# Substitutions in a minibinder against a DUF4948 protein

An aspartate, flanked along its strand by a serine and a glutamate, marks the site studied here on the DUF4948 domain-containing protein from Porphyromonadaceae. The binder is a 63-residue minibinder that faces it with two helices. All structures and binding verdicts here come from computation, not experiment.

Target sequence: MRQPLVLLFLLFFTSCWGATSKDQPSDQETIEHFKQHKELFDRIKDLALVTSEYKSDRMIQELLKEADCKSIAVYDGMVFITYFSGGTVLSSTDLEYVYMHPFQEVYGDTIPQSHTLREEYYKDRNSDAKMKSLGDGWYIRLLIE

Starting binder: MSKELMEALIKIYKKEAKAILESVIEEFPGISEEDAYNIRKNLQYGFLRFLVDLDREMKKAAQ

Predicted complex (target, then binder):
Amino acid sequence: MRQPLVLLFLLFFTSCWGATSKDQPSDQETIEHFKQHKELFDRIKDLALVTSEYKSDRMIQELLKEADCKSIAVYDGMVFITYFSGGTVLSSTDLEYVYMHPFQEVYGDTIPQSHTLREEYYKDRNSDAKMKSLGDGWYIRLLIE
Amino acid sequence: MSKELMEALIKIYKKEAKAILESVIEEFPGISEEDAYNIRKNLQYGFLRFLVDLDREMKKAAQ
Repeated sequence: MRQPLVLLFLLFFTSCWGATSKDQPSDQETIEHFKQHKELFDRIKDLALVTSEYKSDRMIQELLKEADCKSIAVYDGMVFITYFSGGTVLSSTDLEYVYMHPFQEVYGDTIPQSHTLREEYYKDRNSDAKMKSLGDGWYIRLLIE
Repeated sequence: MSKELMEALIKIYKKEAKAILESVIEEFPGISEEDAYNIRKNLQYGFLRFLVDLDREMKKAAQ
């Protein structure tokens, strides 16, 4: 009886751990996805910046789906596009593409291209997010809450 | 604003946002994952908006 309970506990524990860690894209996968869809992201940005009801706009929603992205927010000329969101409501990991020109460090710290967003985030947990430049005013932004 | 103040505000936000989300889940245990996600995202962007506005106002006051 105790052996089956231990096996069930290990399976449950392993499943939860594997699901959260296996689903997050790597920095390189996130960068390559942006590069492959650069024109979509630029189009989403341009439309979102001139559309007052951008969250419900049919064209923007279709472009987001084509770019395999979950949601969009616009504030003060900046565009935030959620690519990956994992974990729970209480403990989440988000990867975003952010259009921000000029750069504003209040949204996070940039790291060198050779460094890993997740490793840098855990070295300095006092910052809100870590970012990498993609060029042309675009960034990847990692937020862990 | 100073880096120290910004870091302090981020720490306060992360603590308070978690408390808010815990309360939402306790009060509405049947909440959909979509609604919970939207609440979390609205808290995130509301706080970022607050930080940007505060930094802008503090820089104006220092002129």

Each step makes one substitution in the template, meaning the best binder so far.

## 1. Q44->D

Problem: Binder Q44, in helix 2, hydrogen-bonds to target D94 and E145 and rests against L143. Does Q44->D enhance binding?

Solution: No, predicted binding falls sharply, and the variant cannot be placed reliably on the target. Aspartate probably fails because it brings negative charge to an acidic patch and cannot donate the amide's hydrogen bonds.

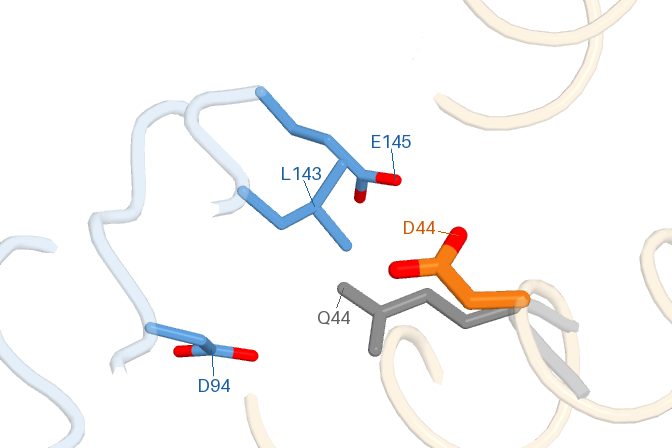
Q44->D overlaid on the template's pose near target D94, L143 and E145, with the old side chain gray, the new one orange and target residues blue. Only one of the repeated predictions is pictured each time, with dashes for its possible hydrogen bonds; the text goes by what most predictions agree on, which may be fewer bonds.

## 2. Y37->W

Problem: Binder Y37, in helix 2, lies against target K70 and hydrogen-bonds to S71. Suppose Y37->W is introduced: what happens to binding?

Solution: It is predicted to weaken. Tryptophan contacts target S85 instead, and binder I25 loses target V89. The bulkier ring, lacking a hydroxyl, seems a poorer fit for this polar spot.

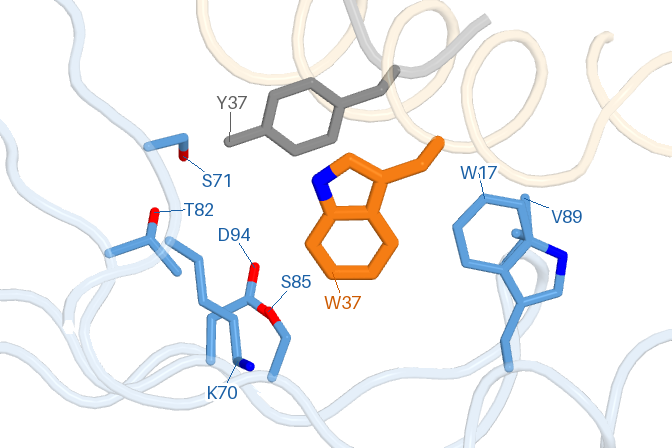
Y37->W with target K70, S71, S85 and V89.

## 3. L48->A

Problem: Binder L48, in helix 2, sits against target Y107. Does L48->A favour or disfavour binding?

Solution: The model strongly disfavours it and finds no trustworthy bound arrangement. A methyl group likely leaves a gap where leucine covers the aromatic ring.

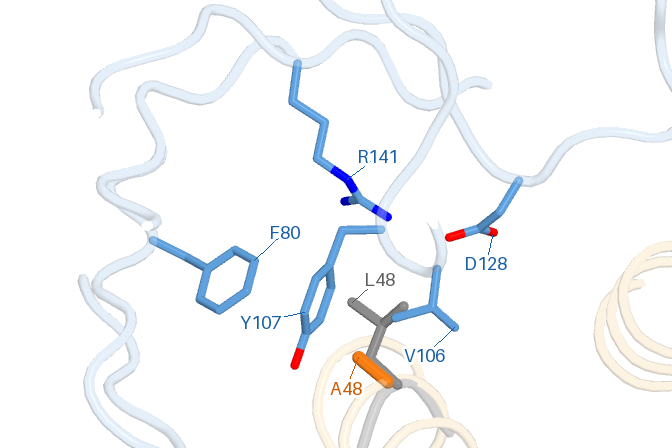
L48->A overlaid on the template's pose near target F80, V106 and Y107.

## 4. L21->I

Problem: Binder L21, in helix 1, touches V89 in a target loop. Is binding worse or better with L21->I?

Solution: Worse, by prediction. Isoleucine meets target L90 instead, while binder I25 leaves target V89 and binder Y37 loses its bond to target S71. The residues are equally large, so branching nearer the backbone may be what disturbs the fit.

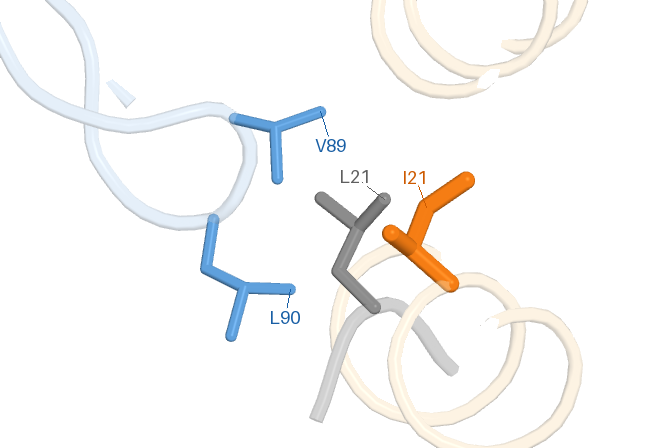
L21->I beside target V89 and L90.

## 5. Y45->R

Problem: Binder Y45, in helix 2, covers target A73 and F80 and hydrogen-bonds to E96. Is Y45->R an upgrade over the template?

Solution: No, it is a large predicted downgrade, with no dependable model of the complex. Arginine could in principle pair with target E96, but probably cannot replace a flat ring on this nonpolar surface.

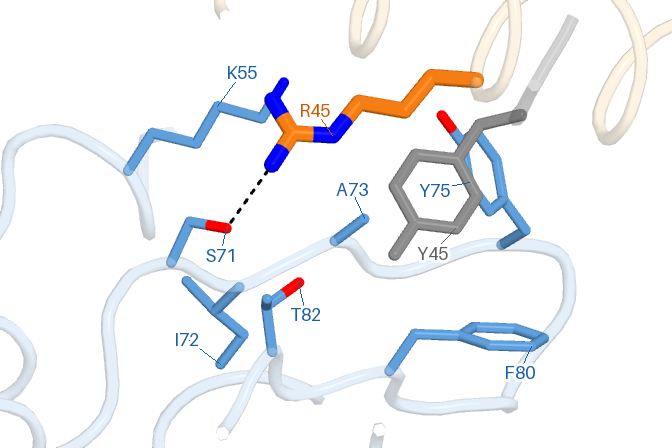
Y45->R near target A73, Y75 and F80.

## 6. M6->R

Problem: Binder M6, in helix 1, contacts target V106. Which binds more strongly, M6->R or the template?

Solution: The variant is predicted to be stronger and becomes the template. Arginine keeps the V106 contact and forms salt bridges to target D109 and D128; binder K14 also bonds to the backbone of target I144. Arginine likely suits this spot because its hydrocarbon stem stands in for methionine while its tip reaches the acids.

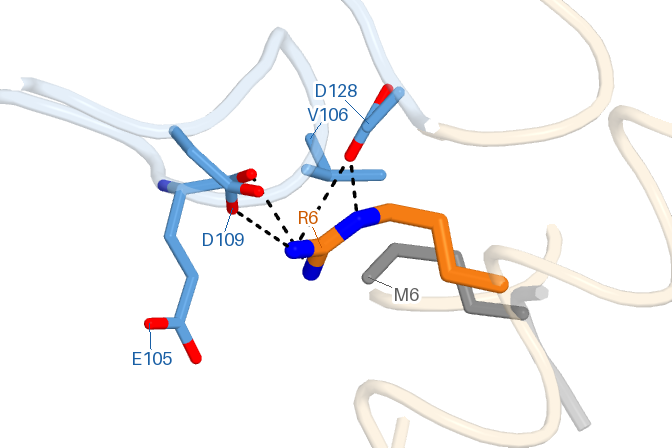
M6->R with target E105, V106, D109 and D128.

## 7. Q44->R

Problem: Binder Q44 still bonds to target D94 and E145, beside L143. Does Q44->R enhance binding?

Solution: No, computed binding is greatly reduced. Arginine forms salt bridges to target D94 and E96 but approaches the like-charged target R141. Binder Y37 and R40 lose their bonds to target S71 and S85, respectively. With aspartate also faring badly, the position appears to need a neutral side chain of glutamine's reach.

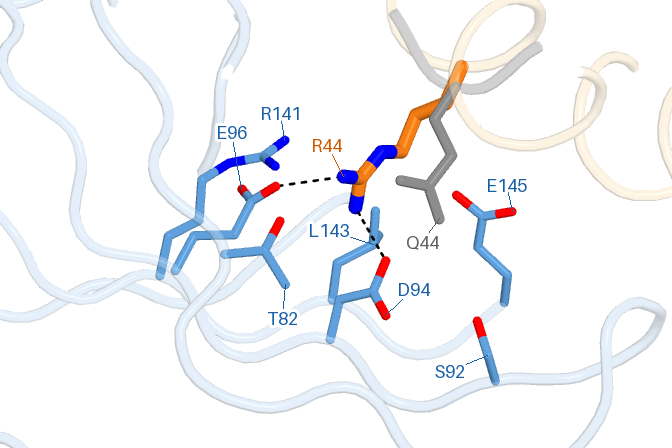
Q44->R among target D94, E96, R141, L143 and E145.

## 8. L48->M

Problem: In the current template, binder L48 touches target F80 and Y107. What would L48->M do to binding?

Solution: The model expects it to weaken. Methionine reaches the same rings, so the contacts alone do not explain the drop. Leucine's branched shape may fill the space better than either flexible methionine or small alanine.

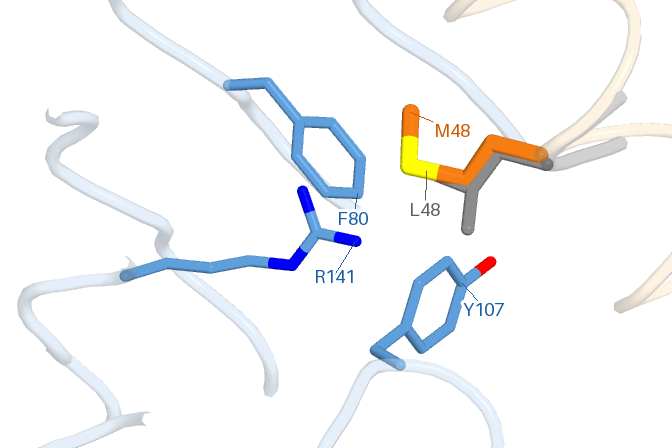
L48->M with target F80, Y107 and R141.

## 9. R49->V

Problem: Binder R49, in helix 2, lies along target Y75. Does R49->V favour or disfavour binding?

Solution: It disfavours predicted binding. Valine still touches target Y75, and binder Y45 now does too, but binder V52 loses that contact and binder D53 its hydrogen bond to the ring's hydroxyl. Arginine's long side chain may hold this tyrosine where its neighbours can use it.

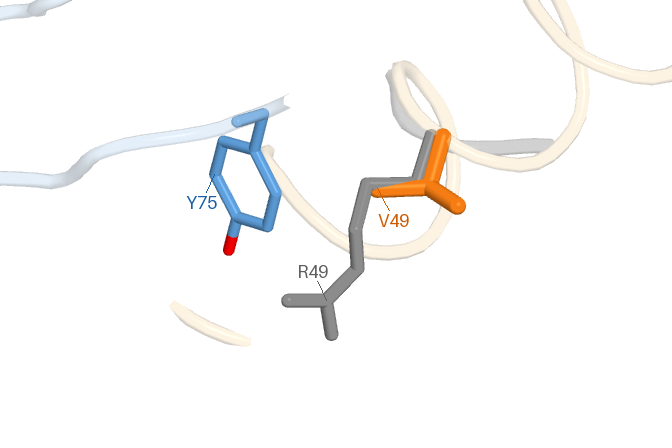
R49->V beside target Y75.

## 10. V52->L

Problem: Binder V52, in helix 2, contacts target Y75 and Y107. Is binding worse or better with V52->L?

Solution: Better, according to the model, so the template now carries R6 and L52. Leucine retains both tyrosines and extends to target Q104, while binder Y13 gains contact with target E145. The extra carbon probably fills space that valine leaves open, and leucine also suits a helix better.

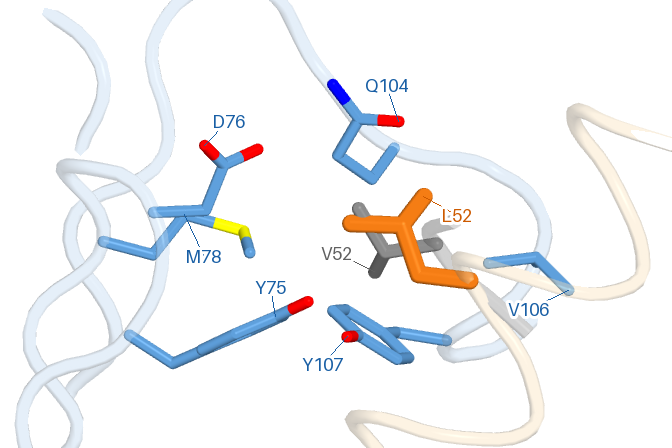
V52->L with target Y75, Q104 and Y107.

## 11. E22->L

Problem: Binder E22, in helix 1, rests on target L90. Is E22->L an upgrade over the template?

Solution: No, it is predicted to be a sideways move and is not kept. Leucine touches target V89 and L90, and binder K18 engages L90, but binder I25 and A36 lose their contacts with that loop. Gains and losses may simply cancel.

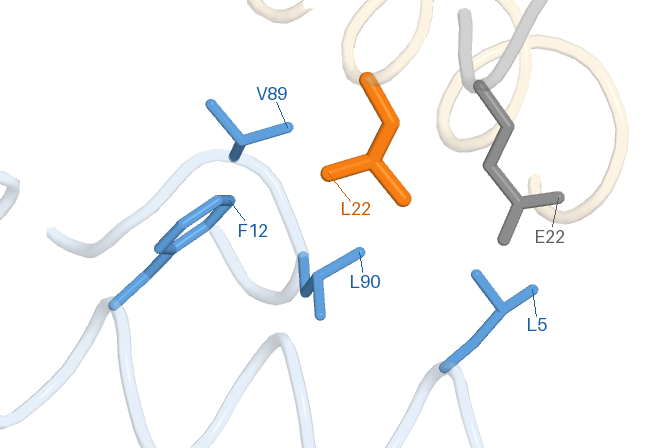
E22->L near target V89 and L90.

## 12. E22->K

Problem: E22->K reverses the charge of the same binder residue beside target L90. Which binds more strongly, variant or template?

Solution: Neither; they look equivalent in the model, and E22 stays. Lysine only grazes target L90, which binder K18 now leans on. Since acidic, basic and nonpolar residues perform alike, this position seems to contribute little.

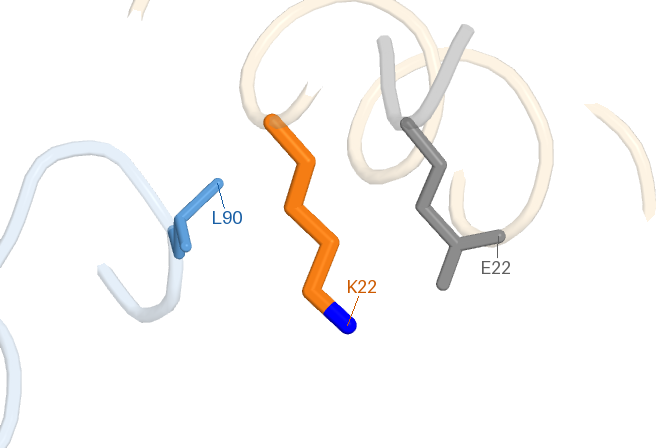
E22->K beside target L90.

## 13. R40->N

Problem: Binder R40, in helix 2, hydrogen-bonds to target S85 and S92, touches V89 and forms salt bridges with D94 and E145. Does R40->N enhance binding?

Solution: No, predicted binding drops steeply. Asparagine makes only glancing contact with target V89, S92 and E145, and farther away binder R6 loses target E105 and V106. A short, neutral side chain apparently cannot sustain this network.

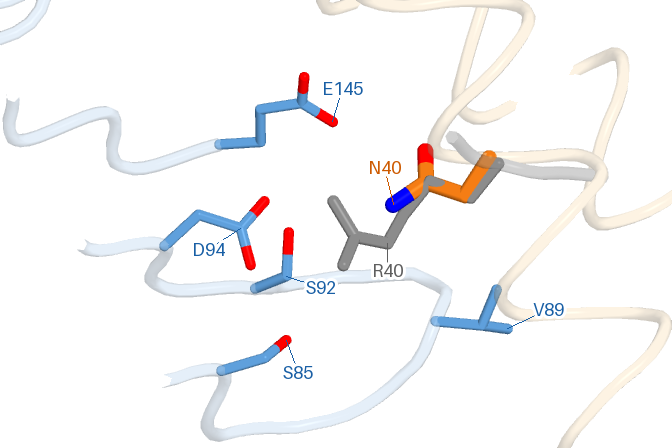
R40->N with target S85, V89, S92, D94 and E145.

## 14. L21->N

Problem: Binder L21 still rests on target V89. Suppose L21->N is introduced: how does binding respond?

Solution: It is expected to weaken greatly. Asparagine remains against target V89, though binder A36 loses it. A polar amide is probably costly against this greasy loop; together with the isoleucine result, this suggests that both shape and nonpolar character matter.

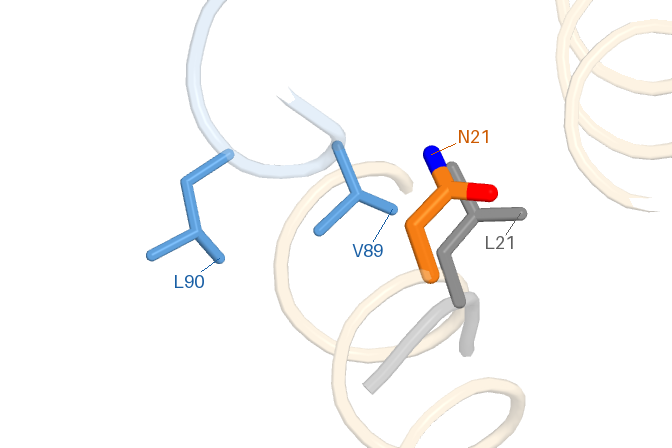
L21->N beside target V89 and L90.

## 15. R40->A

Problem: Binder R40 links target S85 and S92 with the acids D94 and E145. Does R40->A favour or disfavour binding?

Solution: It is heavily disfavoured in the prediction, which yields no credible docked structure. Like asparagine, alanine lacks arginine's length and charge, the likely reason both fare so poorly.

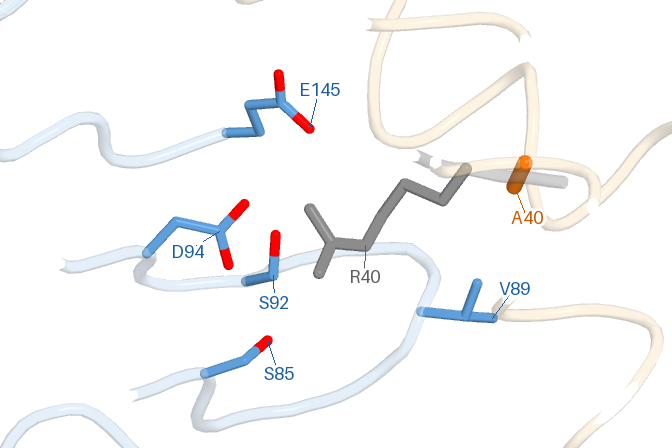
R40->A overlaid on the template's pose near target S85, V89, S92, D94 and E145.

## 16. K18->P

Problem: Binder K18, in helix 1, just brushes target L90. Is binding worse or better with K18->P?

Solution: Far worse, as modelled. Proline also just brushes L90, but binder E22 loses that residue and binder K3 loses its salt bridge to target D109. Proline cannot donate a backbone hydrogen bond, so it probably distorts the helix.

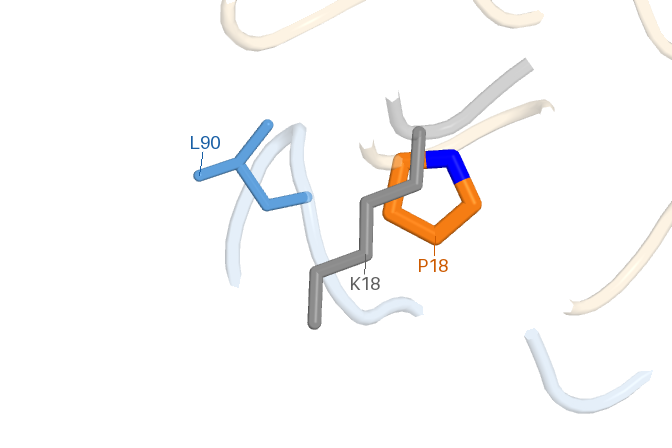
K18->P near target L90.

## 17. I25->L

Problem: Binder I25, in helix 1, contacts target L90. Is I25->L an upgrade over the template?

Solution: No, computed binding is about level, and I25 stays. Leucine touches target V89 as well as L90, with no evident benefit. Either nonpolar shape seems adequate here.

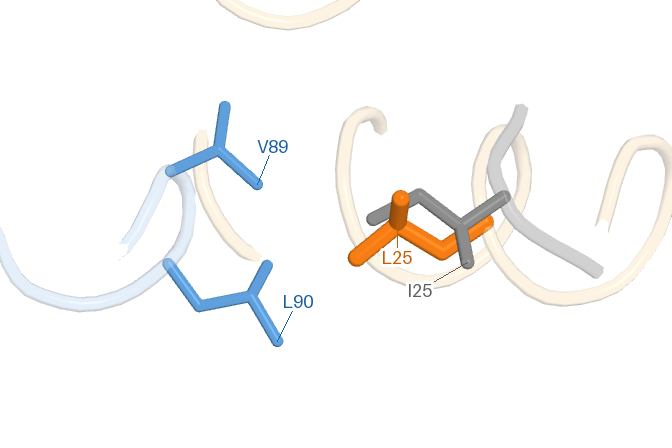
I25->L beside target V89 and L90.

## 18. K41->R

Problem: Binder K41, in helix 2, hydrogen-bonds to target T82 and forms salt bridges with D94 and E96. How does K41->R rank against the template?

Solution: The template is predicted to bind more strongly. Arginine keeps those partners, but binder Y13 loses target E145 and binder Y37 shifts its packing from target S71 to S85. The larger head group may crowd a site that lysine already satisfies.

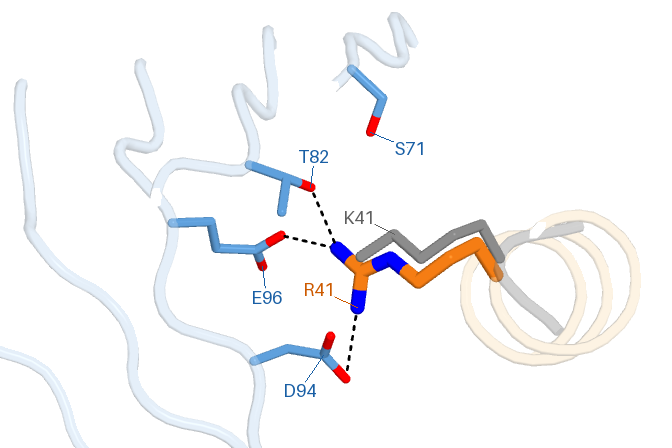
K41->R with target S71, T82, D94 and E96.

## The resulting binder

The best design combines M6->R and V52->L. Its interface is modelled with confidence, and it is predicted to bind far better than the starting design.

Final binder: MSKELREALIKIYKKEAKAILESVIEEFPGISEEDAYNIRKNLQYGFLRFLLDLDREMKKAAQ

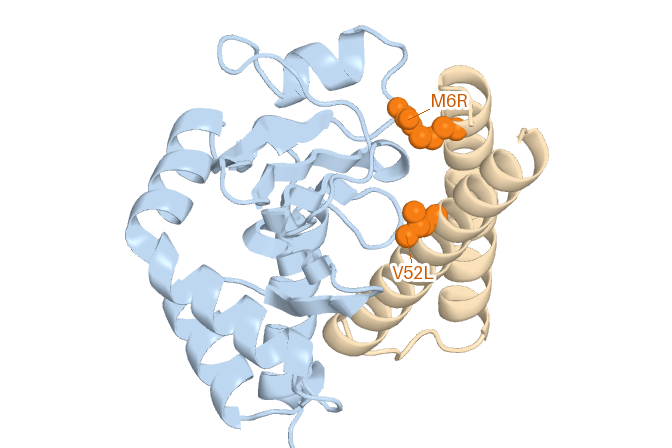
The final complex, with the target pale blue, the binder pale orange and the side chains that differ from the start as orange spheres.

## What does this target want from a binder?

The predictions favour a polar cluster on helix 2 facing target D94, E96 and E145: arginine at binder position 40, lysine at 41 and neutral glutamine at 44. Binder Y37 supports it by bonding to target S71.

Further along, target F80, Y75 and Y107 favour closely fitted packing from binder Y45, L48, the long side chain of R49, and leucine over valine at 52.

On helix 1, the model prefers arginine at 6, reaching target D109 and D128, and leucine at 21 against target V89. Binder positions 22 and 25 tolerate the alternatives tried.

The predictions argue against shortening R40 or L48, charging position 44 or 45, making position 21 polar, and placing proline within helix 1. Even conservative swaps at 21, 37, 41 and 48 reduce computed binding, so matching the target's chemistry appears to require matching its shape as well.